Nanobody design against a DUF493 protein

The target is a DUF493 domain-containing protein from Bacteroidota, possibly just one domain of it. The site spans a sheet face, adjoining loops and nearby helices.

Target: MEPSQFRDLLNENNAWPSVYMFKFICPSDASTIAEVKGLFQGEISDLVMRDSSNGNYVSITIKTRVHDAGEVITYYEKASHIKGLMAL

Starting nanobody: DVQLVESGGGLVQPGGSLRLSCAASGRSIGTLVVGWFRQAPGKEREFVVAISVLGSTDDAVSLEGRFTISRDNAKNTVYLQINSLRPEDTAVYYCASLDPRRDRYSFEPDDMGYWGQGTLVTVSS

Everything said here about structures and outcomes is computed, not measured. Numbering is sequential along each chain, not an antibody scheme. Swapped residues belong to the binder, and the residues they touch to the target.

At the start, CDR2 rests on target F6, Y76 and M86, while CDR3 covers the sheet around I25 and reaches the loop from S52 to N56.

Trial 1 makes D58->L in CDR2 and Y105->F in CDR3. D58 lies against M86; Y105 covers K23, I25, S59 and L88 and hydrogen-bonds to T61 and the I60 backbone. The pair is superior by the score and becomes the current lead. L58 adds G84, and F105 adds F24 while giving up the hydroxyl's bonds. Leucine plausibly suits the greasy methionine better than a carboxylate, though neither swap is isolated.

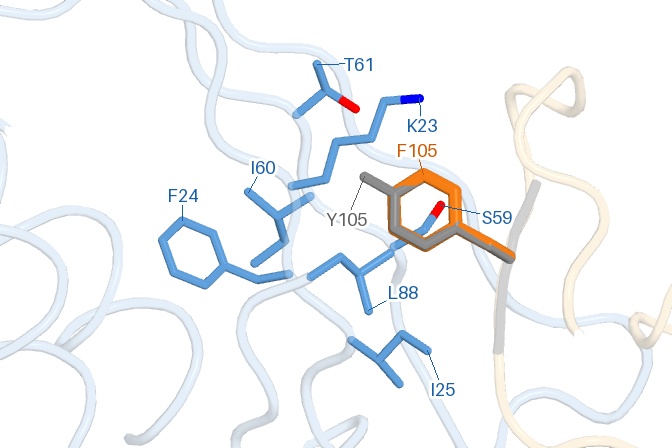
Y105->F near target K23, I25 and T61, with the old side chain gray, the new one orange and target residues blue. Dashes in these pictures mark polar contacts in a single prediction; some don't hold up in repeat predictions, and the text doesn't count them.

Trial 2 tries D103->E and D111->N in CDR3, where D103 grazes R50 and S59 and D111 hydrogen-bonds to S53. The result is a predicted loss. The pose shifts and neither new residue holds a steady contact. Losing the S53 bonds may contribute, as may binder R104 coming close to the likewise positive target R50.

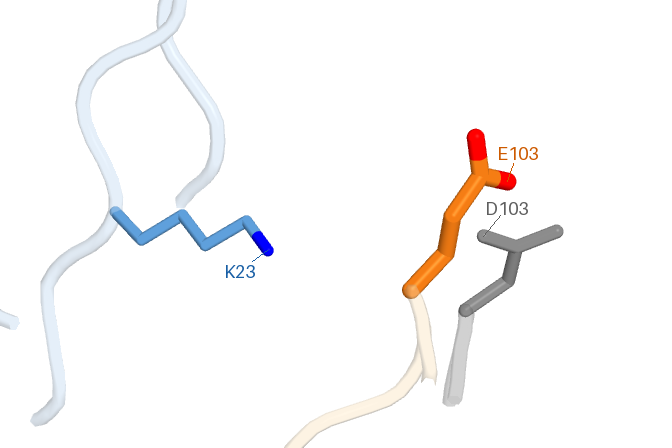
D103->E near target K23, with the old binder laid onto the new pose.

Trial 3 combines F107->Y and E108->D in CDR3. F107 sits on I25, Y57 and M86, and E108 hydrogen-bonds along the loop from S52 to N56. A large predicted loss follows. In a shifted pose, Y107 keeps only I25 and D108 bonds to S53 instead. The added hydroxyl may fit poorly in that hydrophobic patch.

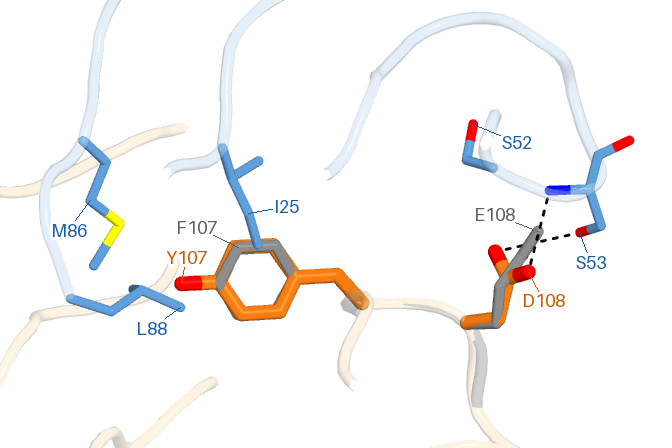
E108->D and F107->Y near target I25, S53 and M86, with the old binder laid onto the new pose.

Trial 4 changes CDR3 with R102->V and F107->L. R102 brushes K23, and F107 rests on I25, Y57 and M86. This design is far inferior by the score. V102 has no steady contact, while L107 keeps the ring's partners. Binder L98, F105 and S106 each lose some packing, but the contacts hardly explain so large a drop.

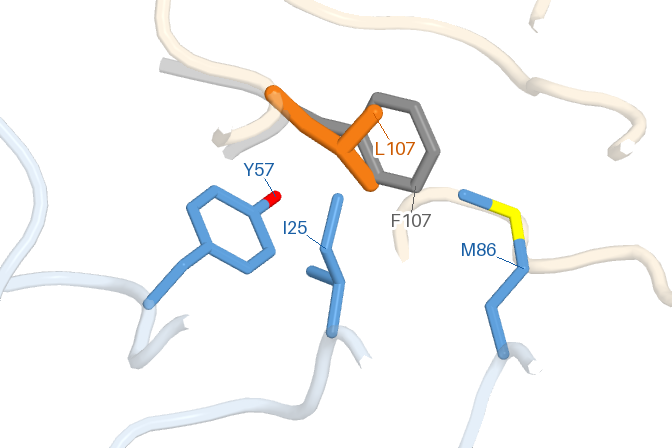
F107->L beside target I25, Y57 and M86.

Trial 5 pairs V33->T in CDR1, where valine touches L88, with E108->D, where glutamate bonds along the S52 loop. It brings a predicted gain, and both swaps join the current lead. T33 only skims M86 and L88, and D108 bonds to the side chain and backbone of S53. The pose shifts, bringing framework F47 onto target Y57 and binder S52 into a bond with the target A87 backbone. The benefit may lie in this reseating, and aspartate alone is unlikely to explain trial 3.

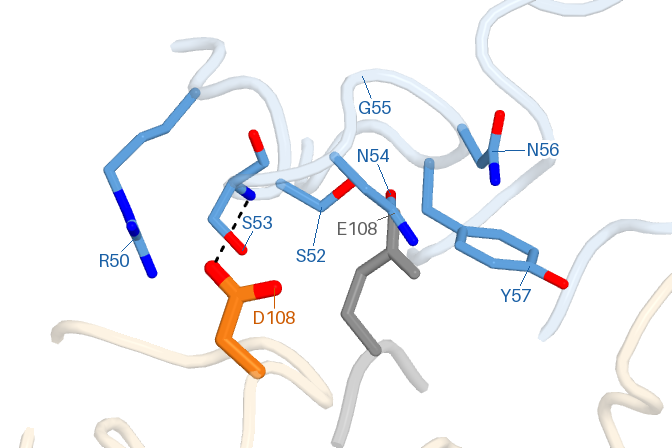
E108->D beside target S52, S53, N56 and Y57.

Trial 6 introduces S56->L and D59->L in CDR2. S56 touches M86 and A87 and bonds to the A87 backbone; D59 grazes Y57. The score rates the pair inferior. L56 keeps the packing but has no hydroxyl for the bond, a likely cost, and L59 still only grazes Y57.

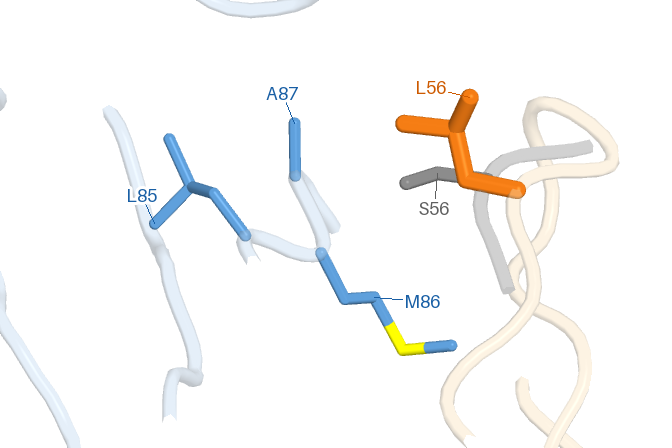
S56->L beside target L85, M86 and A87.

Trial 7 makes L98->D and D103->E in CDR3, whose old side chains lightly touch L88 and K23 respectively. The predicted loss is large. D98 brushes K23, and E103 reaches M21 and forms a salt bridge with K63, but CDR2 loses packing on target A87 and L88. The new charge pair apparently cannot compensate.

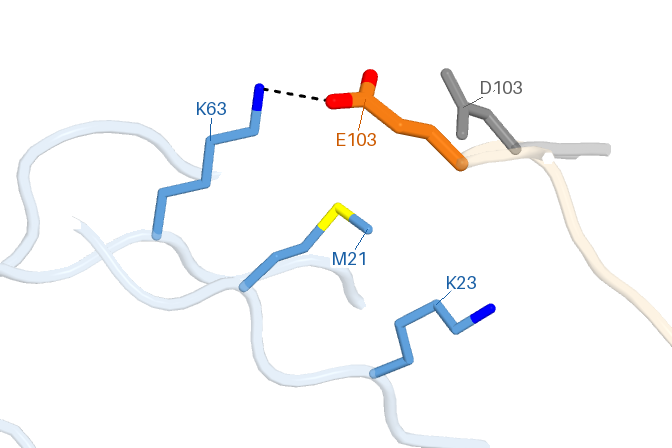
D103->E near target M21, K23 and K63.

Trial 8 tests S106->N and F107->E. S106 skims I25, R50 and S59, while F107 lies on I25 and M86. By the score, the variant is far inferior. N106 grazes S52 and S53, and E107 turns to bond with S52 and N56. Binder F105 also loses its backbone bonds. A charged side chain probably cannot replace hydrophobic cover on I25.

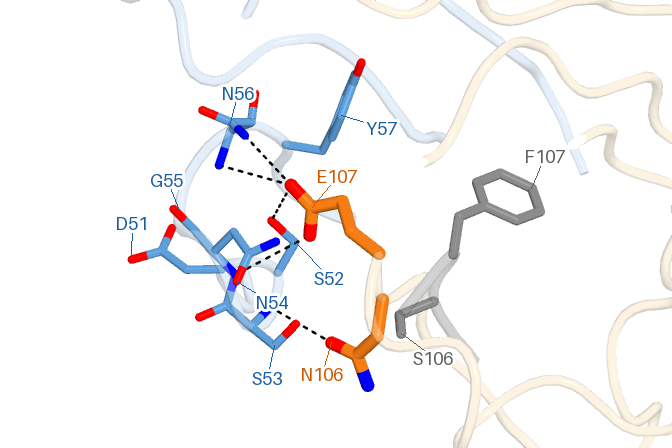
F107->E and S106->N near target S52, N56 and Y57, with the old binder laid onto the new pose.

Trial 9 joins I51->R in CDR2 with F105->Y. I51 brushes M86; F105 covers K23, I25, S59 and L88, and its backbone bonds to R50 and S59. This is a predicted loss. R51 still only brushes M86, and Y105 regains the bonds to I60 and T61 without those backbone bonds. CDR2 loses packing on target A87 and L88, perhaps because arginine disturbs the loop.

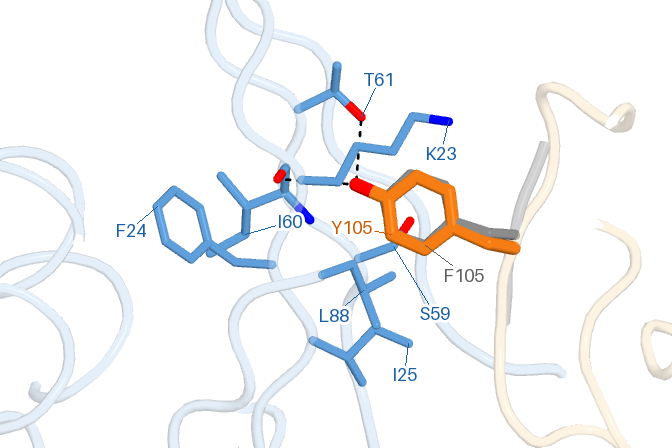
F105->Y near target I25, I60 and T61.

Trial 10 makes I51->L, at that light M86 contact, and S56->R, where serine bonds to the A87 backbone. The design scores as inferior. L51 remains marginal, and R56 bonds to the backbone of S80 and L85 instead. As in trial 6, a longer residue gives up A87's bond and binder L54 loses A87 and L88, suggesting that a small one fits better.

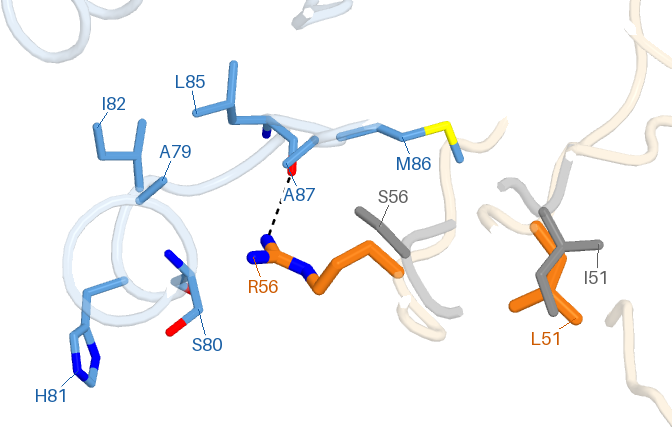
S56->R and I51->L near target S80, L85 and M86.

Trial 11 tries F105->L and D111->E. F105 spans K23, I25, S59 and L88, and D111 now forms a salt bridge with R50. The outcome is a predicted loss. L105 retains only I25, and E111 trades the salt bridge for the S53 backbone. Leucine probably lacks the breadth to cover this part of the sheet.

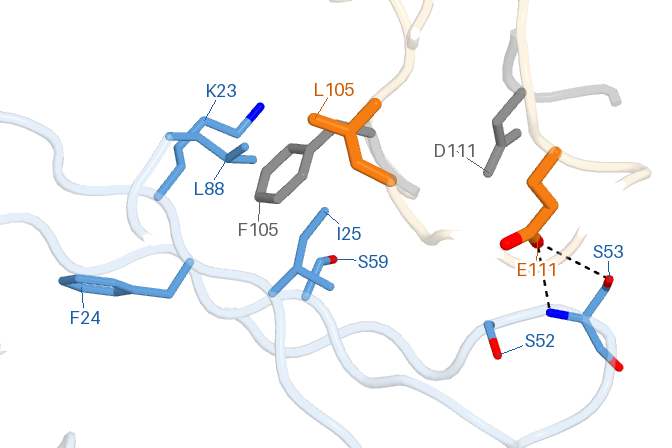
F105->L and D111->E near target I25, S52 and S53.

Trial 12 combines L54->I in CDR2 with F107->L. L54 touches F6, Y76, A87 and L88; F107 touches I25 and M86. The pair proves superior by the score, and the current lead takes both swaps. I54 keeps all but L88, and L107 lies on I25 and Y57. Binder A50 gains target M86 and binder L58 regains G84, suggesting a snugger fit. Leucine at 107 is thus tolerated here, despite trial 4.

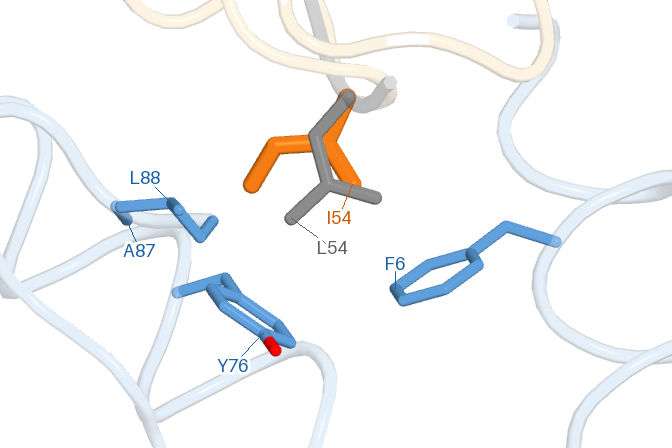
L54->I beside target F6, Y76, A87 and L88.

Trial 13 makes D103->F and F105->L. D103 grazes K23, while F105 covers its sheet patch and bonds through its backbone to S59. A predicted loss results. The pose shifts, F103 leans on R50, and L105 only skims K23, I25 and S59. This again suggests that 105 needs a ring.

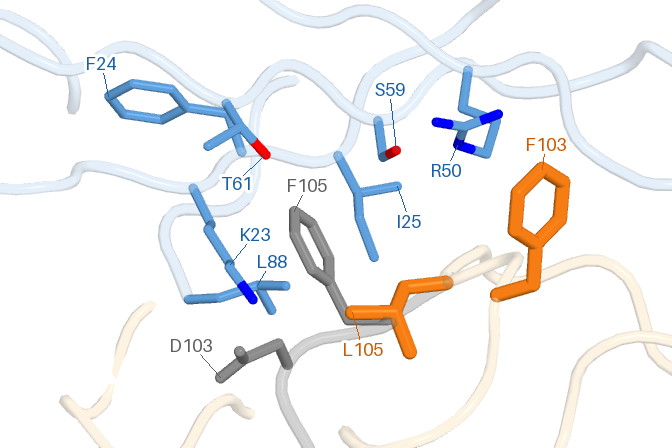
F105->L and D103->F near target K23, I25, R50 and S59.

Trial 14 pairs I54->V with S56->L. I54 contacts F6, Y76 and A87, and S56 bonds to the A87 backbone. The score finds this far inferior. The shorter V54 no longer reaches A87, and L56 adds S80 but forfeits the bond. Both swaps loosen the hold on A87, a plausible cause.

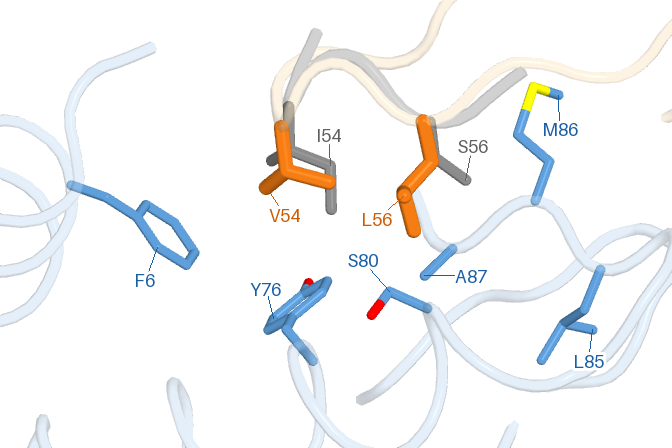
S56->L and I54->V near target F6, Y76, S80 and A87.

Trial 15 makes S52->A in CDR2 and D108->E. Binder S52 touches M86 and L88 and bonds to the A87 backbone; D108 bonds to S53. The model gives a large predicted loss. A52 keeps the packing without the bond, and E108 returns to target S52 and N56. Binder F47 and S56 also lose packing, so the swaps may partly undo the seating from trial 5.

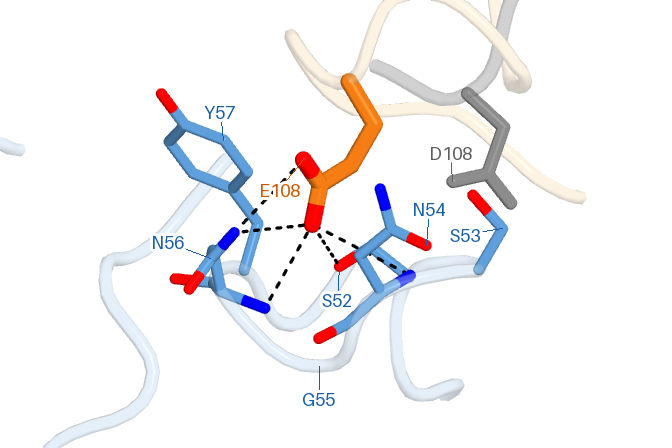
D108->E beside target S52, S53, N56 and Y57.

Trial 16 tests I29->V in CDR1, which has no steady contact, and F105->Y at the sheet patch around I25. The score is essentially unchanged, and the current lead stays. V29 remains uninvolved. Y105 keeps the packing and adds bonds to I60, T61 and R50, with no evident benefit. Either ring seems acceptable, which points toward I51->R as the trouble in trial 9.

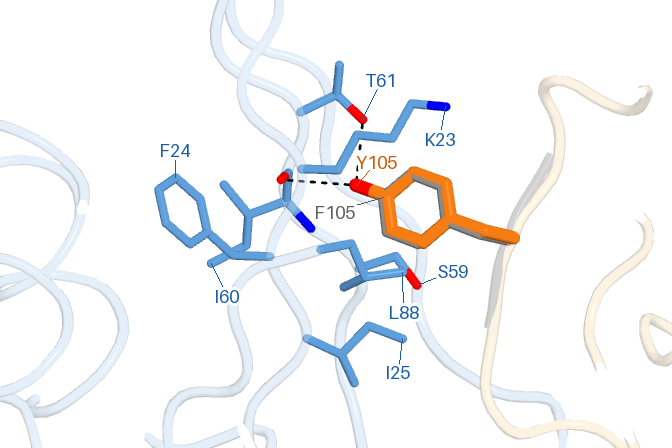
F105->Y near target K23, I25, I60 and T61.

The best design overall comes from trial 12 and carries V33->T, L54->I, D58->L, Y105->F, F107->L and E108->D. It is far superior to the start by the score, with a confidently predicted interface.

Final nanobody: DVQLVESGGGLVQPGGSLRLSCAASGRSIGTLTVGWFRQAPGKEREFVVAISVIGSTLDAVSLEGRFTISRDNAKNTVYLQINSLRPEDTAVYYCASLDPRRDRFSLDPDDMGYWGQGTLVTVSS

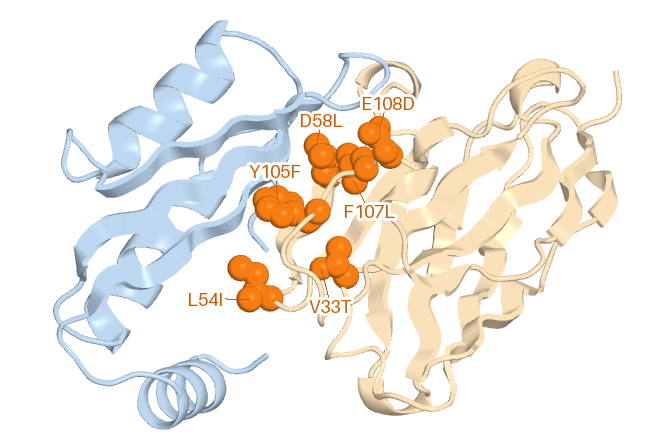
The whole final complex, target pale blue and binder pale orange, with side chains that differ from the start as orange spheres.

The predictions favor hydrophobic cover of the sheet, edged by short hydrogen-bonding side chains. Binder 105 wants an aromatic ring over target K23, I25, S59 and L88. Binder 107 wants leucine or phenylalanine on target I25, and leucine suits binder 58 near target M86. Isoleucine or leucine at binder 54 fits target F6 and Y76. Serines at binder 52 and 56 hold the target A87 backbone, and in this pose aspartate at binder 108 holds target S53.

The predictions disfavor leucine at binder 105, polar groups at 107, bulk at 56 and losing the hydroxyl at 52. New salt bridges or hydrogen bonds do not appear to repay lost packing around target I25 and A87. Because all swaps come in pairs, these single-position preferences remain inferences.